# Nanobody variants against the Paraburkholderia ferric uptake regulation protein

The starting design was a 126-residue nanobody that lay with its CDR3 along a strand of the ferric uptake regulation protein from Paraburkholderia and its CDR2 against a nearby loop. All structures and effects on binding were computed from predictions of the interface, not measured.

Target: MKIHRILEQARLRPTFPRVLVLEFFHEHARDHFSAEQVYKLLNEDMRNMSLATVYRVLGQLVDADLLSGVAFGESRMVYELNDGTRHDHLVCTVCGRIYEFFDAEIEARQQSVANSLDFTVTGRQLVLFGICAGCRKSGAQTRAMTR

Starting design: QVQLVESGGGLVQAGGSLRLSCAASGLTSGIQTMAWFRRAPGKEREFVAAIKWSVGMTLYADSVKGRFTISRDHAKNTVSLQMNSLRPEDTAVYYCAAANVSVDDSGDVEYIYNYWGQGTRVTVSA

Numbering is sequential along each chain and follows no antibody scheme. In CDR3, Ser102 and Asp104 paired backbone to backbone with target Glu100 and Ile98. Binder Asp104 also hydrogen-bonded to target His32, while Val103, Tyr111 and Ile112 gathered around the target's Tyr99. In CDR2, Lys52 formed a salt bridge with target Asp31, and Ser54, Val55 and Met57 met the same loop.

## 1. M57N+D105N

Should the binder carry M57N+D105N, the prediction ran, its affinity would hold about steady. Binder Met57 had rested on target Asp31, whereas Asn57 hydrogen-bonded to the backbone of target Ala29. Binder Asn105 removed a negative charge near Asp31 and made a backbone hydrogen bond to it. These gains may have merely offset the lost packing, and the starting design remained the baseline.

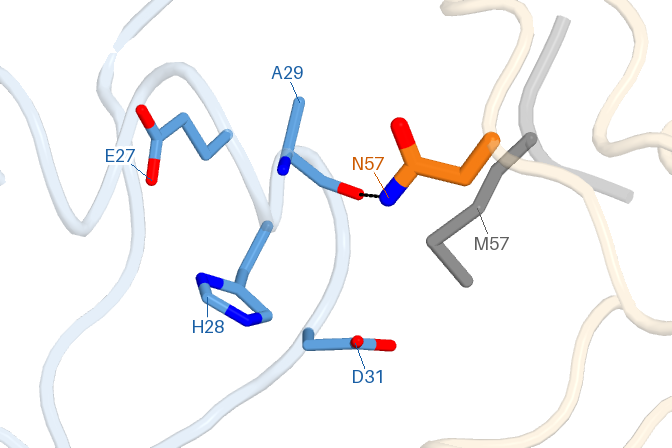
M57N near target Glu27, His28, Ala29 and Asp31, with the old side chain gray, the new one orange and target residues blue. Each close-up shows one of several predicted models, with close polar atoms joined by dashes; the discussion ignores those that don't recur across predictions.

## 2. V55D+D104P

Introducing V55D+D104P brought a steep decline in predicted binding. Binder Val55 had touched target Ala29 and Arg30, and Asp104 had bonded to target His32 and Ile98, but this candidate could not be placed reliably. Proline lacks an amide hydrogen and may have broken the strand pairing, while target Asp31 may have repelled the new aspartate.

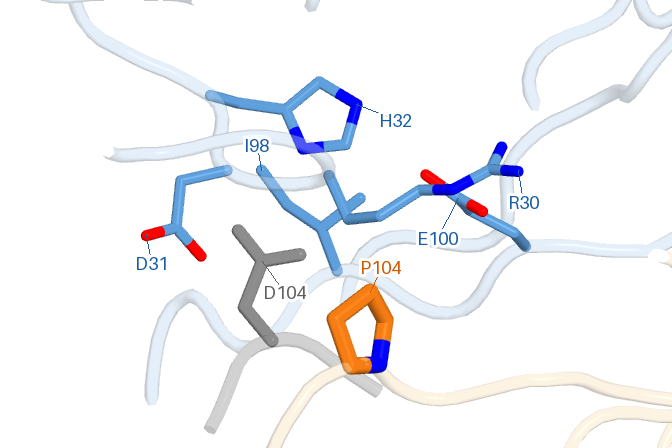
D104P beside target Arg30, Asp31, His32, Ile98 and Glu100.

## 3. V55R+N100R

V55R+N100R left the nanobody a much stronger predicted binder. Its Arg55 traded valine's packing for a salt bridge with target Asp31, while Arg100, like the asparagine before it, only grazed target Glu100 and Phe101. Binder Val101 gained packing on target Tyr99, and Asp104 added contacts with target Arg30 and Asp31. Positive charge plausibly suited this acidic surface, though neither change was tested alone. Both entered the baseline.

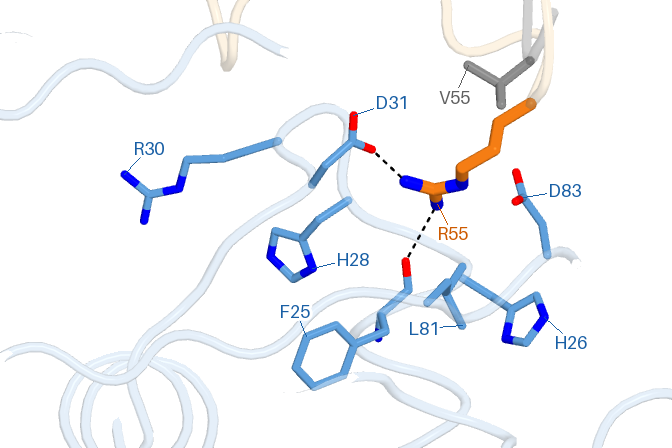
V55R among target Phe25, His26, His28, Arg30, Asp31 and Asp83.

## 4. Y111W+I112W

Candidate Y111W+I112W gave a large predicted affinity loss. Binder Tyr111 had hydrogen-bonded to target Tyr99 and leaned on Ala133, with binder Ile112 just brushing Tyr99. No dependable binding arrangement emerged, so crowding by the two tryptophans was only a possible explanation.

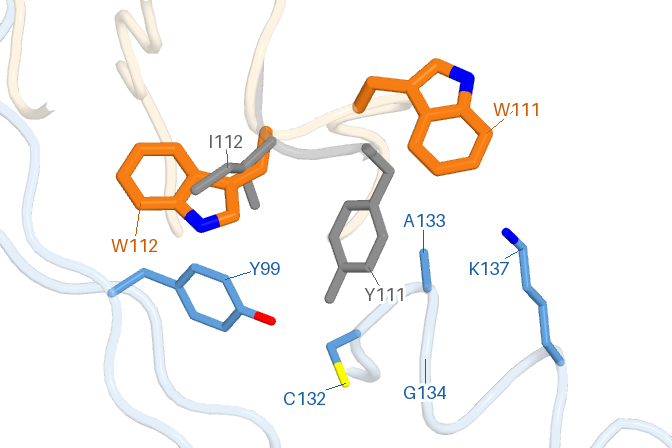
Y111W+I112W laid onto the baseline's pose, near target Tyr99, Cys132 and Ala133.

## 5. S102R+Y111V

Were the binder to carry S102R+Y111V, its affinity was expected to fall sharply. Binder Ser102 had paired with the backbone of target Glu100, and Tyr111 had reached target Tyr99 and Ala133. The new complex was too uncertain to read. Valine was probably too short to replace tyrosine, but the arginine may have contributed.

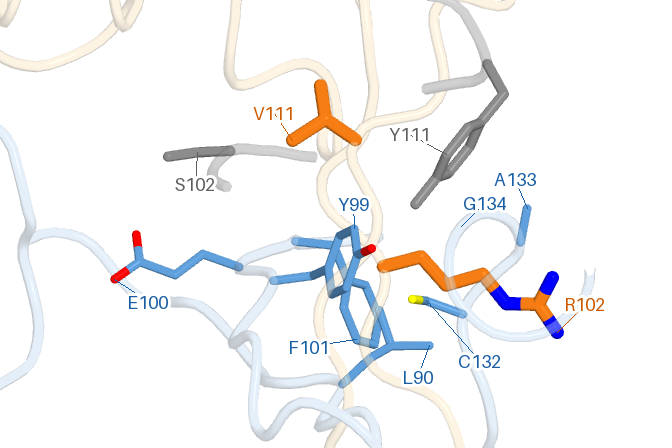
S102R+Y111V overlaid on the baseline's pose, with target Tyr99, Glu100, Phe101 and Ala133.

## 6. V103L+S106N

With V103L+S106N introduced, the result was a large decline in modelled binding. Binder Val103 had nestled against target Arg97 and Tyr99, while Ser106 scarcely reached Arg97. The candidate had no trustworthy placement. Leucine is longer than valine and favors strands less, which may have disturbed the fit.

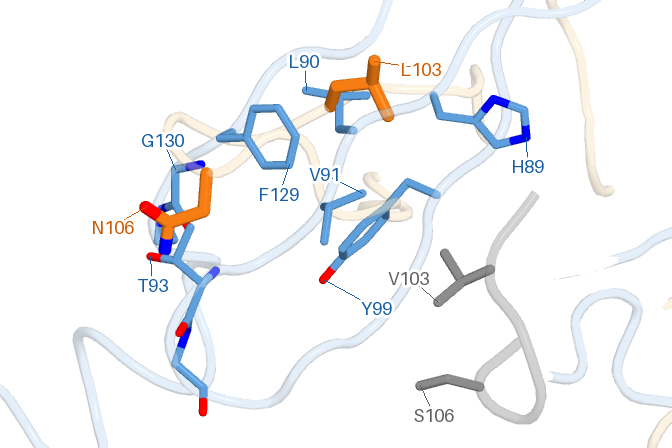
V103L+S106N superimposed on the baseline's pose, with target Leu90, Val91, Tyr99 and Ile131.

## 7. V101L+Y111W

V101L+Y111W made the design a far weaker binder in the prediction. Its Leu101 still touched target Tyr99, and Trp111 lay against target Tyr99, Cys132 and Ala133, but tyrosine's hydrogen bond was gone. The nanobody shifted, and its Val103 and Asp105 lost their packing on target Arg97 and Arg30, respectively. The added bulk seemed to have displaced CDR3.

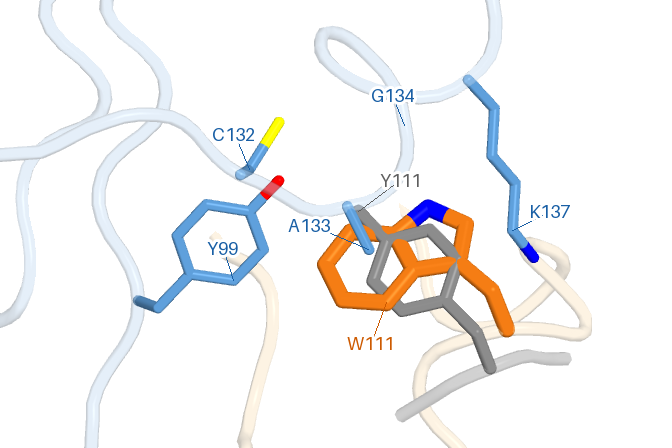
Y111W beside target Tyr99, Cys132, Ala133, Gly134 and Lys137.

## 8. D105G+V109L

Candidate D105G+V109L produced a predicted affinity gain. Binder Gly105 gave up aspartate's packing and salt bridge with target Arg30, while Leu109 settled against target Arg97, which valine had hardly reached. Binder Arg100 also gained a salt bridge with target Asp103, and Asp104 packed against target Ile98. The new contacts apparently outweighed those lost, and both changes joined the baseline.

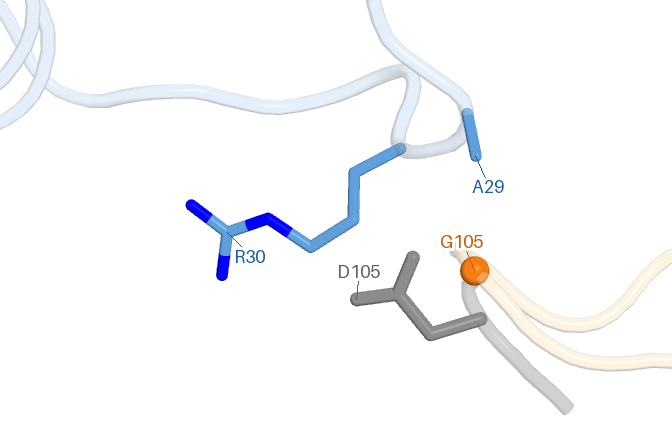
D105G next to target Ala29 and Arg30.

## 9. V101T+D104I

If the binder carried V101T+D104I, its affinity was predicted to drop steeply. Binder Val101 had rested on target Tyr99, and Asp104 had hydrogen-bonded to target Asp31, His32 and Ile98. No reliable complex was obtained. Isoleucine's side chain cannot form hydrogen bonds, a likely cost, and threonine added polarity at a hydrophobic contact.

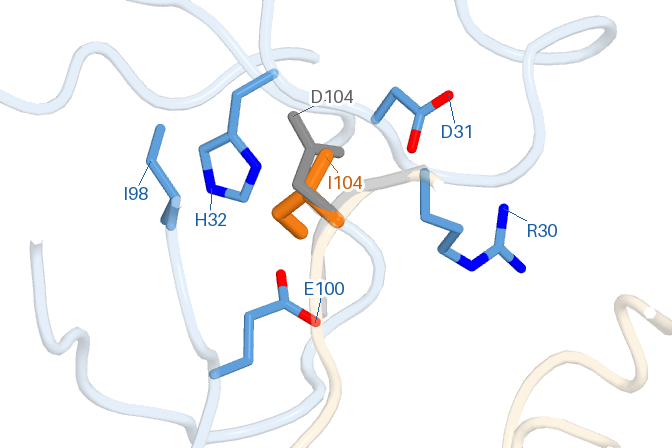
D104I among target Arg30, Asp31, His32, Ile98 and Glu100.

## 10. G30S+M57T

Introducing G30S+M57T yielded no real shift in computed binding. In CDR1, Ser30 skimmed target Phe102 as glycine had, and in CDR2, Thr57 kept methionine's contact with target Ala29. Binder Ser54 gained a hydrogen bond to target Asp83 and Arg55 packed against target Asp31, without evident benefit. The baseline stayed as it was.

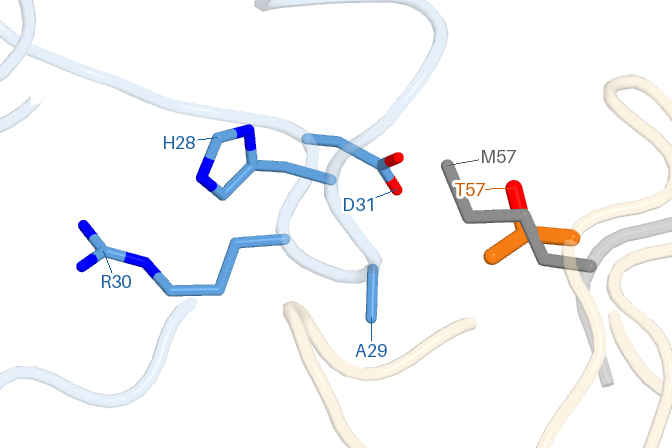
M57T alongside target His28, Ala29, Arg30 and Asp31.

## 11. R55Y+I112A

R55Y+I112A left the design an about equally good predicted binder. Its Tyr55 exchanged salt bridges with target Asp31 and Asp83 for packing on Ala29 and Arg30, and binder Ala112 lost a faint contact with target Tyr99. Binder Asp104 rearranged its loop contacts, Gly105 gained a backbone hydrogen bond to target Asp31, and Tyr111 gained packing on Tyr99. Packing may thus have substituted for charge. Neither change was kept.

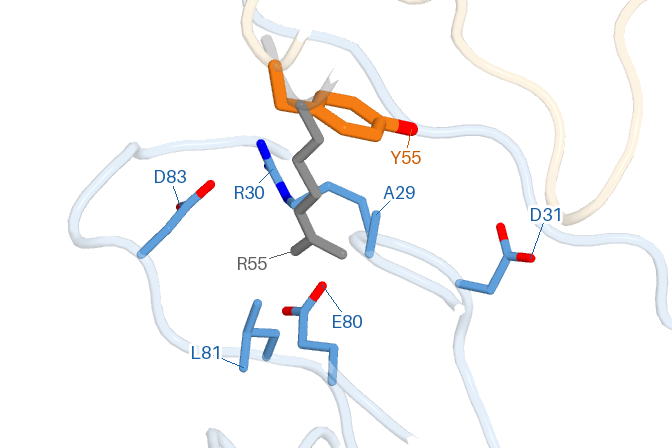
R55Y with target Ala29, Arg30, Asp31 and Asp83.

## 12. G105A+L109I

Candidate G105A+L109I showed a large loss of predicted affinity. Binder Gly105 had lightly touched target Ala29 and Arg30, and Leu109 had lain against target Arg97. The candidate's placement was uncertain, and these contacts did not explain so large an effect from such modest changes.

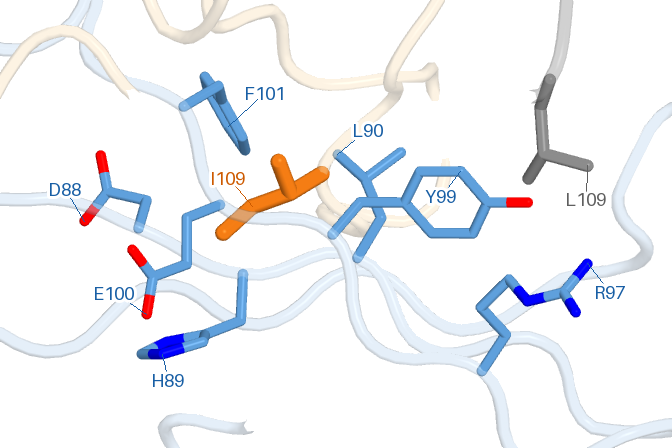
L109I laid onto the baseline's pose, near target Leu90, Arg97 and Tyr99.

## 13. V101Y+Y111L

Should the binder bear V101Y+Y111L, its modelled affinity would fall a long way. Binder Val101 and Tyr111 had both engaged target Tyr99, and no convincing arrangement was found for their replacements. A ring at 101 may have been too bulky, while leucine at 111 could not supply tyrosine's side-chain hydrogen bonding.

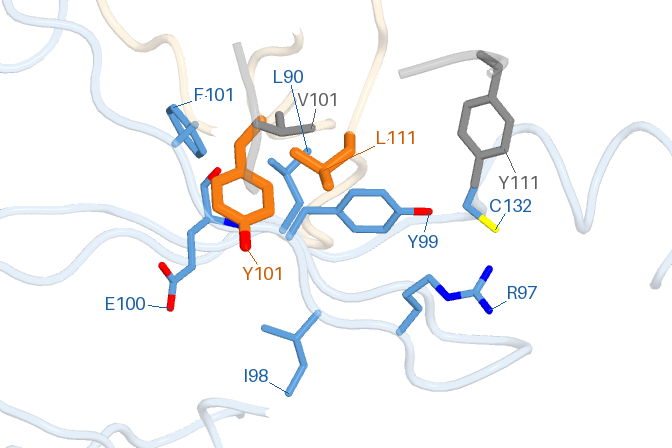
V101Y+Y111L overlaid on the baseline's pose, with target Arg97, Tyr99, Phe101 and Cys132.

## 14. S102G+V103D

Putting in S102G+V103D led to a severe decline in predicted binding. Binder Gly102 kept the backbone bond to target Glu100, and binder Asp103 replaced valine's packing on target Arg97 and Tyr99 with a salt bridge to Arg97. Binder Lys52 gained a hydrogen bond to the backbone of target Ala29. Lost hydrophobic contact, glycine's flexibility or both presumably outweighed these polar gains.

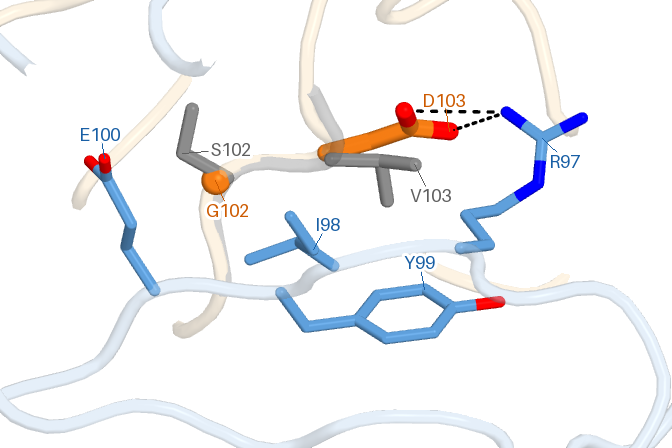
S102G+V103D along target Arg97, Ile98, Tyr99 and Glu100.

## 15. D104Y+L109D

D104Y+L109D left the nanobody a much weaker binder by computation. Its Asp104 had fitted among target Arg30, Asp31, His32 and Ile98, and Leu109 had packed against target Arg97. With no credible structure to inspect, crowding by tyrosine and the loss of leucine's packing remained conjectures.

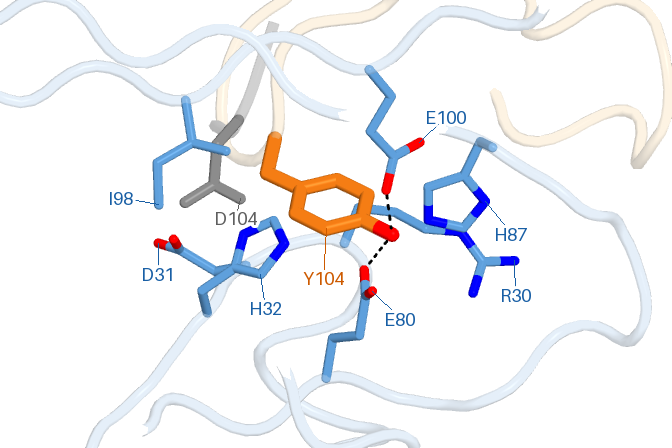
D104Y amid target Arg30, Asp31, His32, His87 and Ile98.

## 16. M57T+S102H

Candidate M57T+S102H registered a gain in predicted affinity. Binder Thr57 still touched target Ala29, and His102 kept the backbone bond to target Glu100. Elsewhere, binder Lys52 gained a salt bridge with Glu100, and Arg55 hydrogen-bonded to the backbones of target Phe25 and His26. Since M57T had made little difference alongside G30S, histidine was the likelier cause, perhaps indirectly. Both changes were kept.

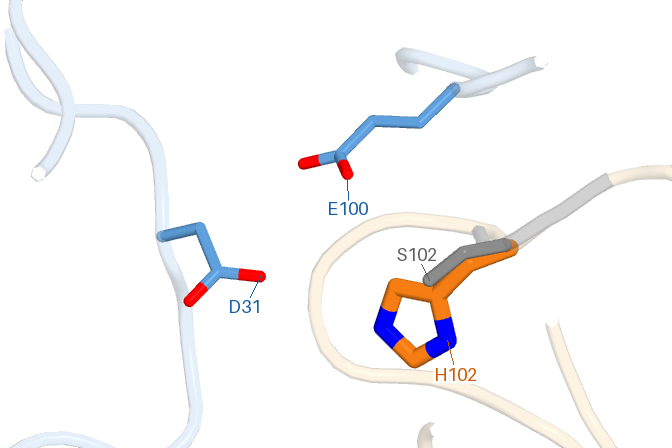
S102H beside target Asp31 and Glu100.

## The resulting design

Candidate 16 was the best overall, with far better predicted binding than the start. It carried V55R+M57T+N100R+S102H+D105G+V109L, and its interface was modelled with confidence.

Final design: QVQLVESGGGLVQAGGSLRLSCAASGLTSGIQTMAWFRRAPGKEREFVAAIKWSRGTTLYADSVKGRFTISRDHAKNTVSLQMNSLRPEDTAVYYCAAARVHVDGSGDLEYIYNYWGQGTRVTVSA

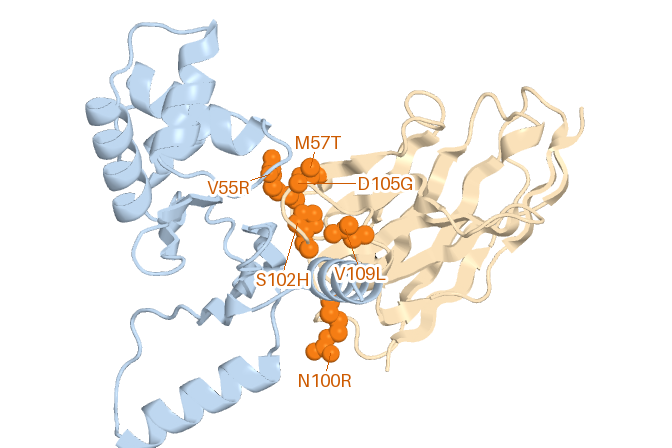
The whole final complex, with the target pale blue, the binder pale orange and side chains that differ from the start as orange spheres.

## What the target wanted

The predictions favored a CDR3 paired with the target strand, through the backbones of binder positions 102 and 104 against target Glu100 and Ile98. Histidine or serine suited 102. At 104 they favored aspartate, which bonded to target His32 despite the like charge of nearby Asp31. Around target Arg97 and Tyr99, they favored moderate hydrophobic side chains, namely binder Val101, Val103 and Leu109, together with the hydrogen-bonding Tyr111. Glycine at 105 accompanied the best designs.

Positive charge was favored opposite the target's acids: binder Lys52 at target Asp31 and Glu100, binder Arg55 at Asp31, and binder Arg100 at target Asp103. There was some latitude, since tyrosine at 55, threonine or asparagine at 57 and alanine at 112 appeared tolerated.

The predictions argued against extra bulk at binder positions 101 and 103, charge in place of Val103 or Leu109, replacement of Asp104 or Tyr111, and even the mild-looking G105A+L109I. Because changes always came in pairs, these cautions were firmest at 101, 104 and 111, where several different replacements each accompanied a large predicted loss.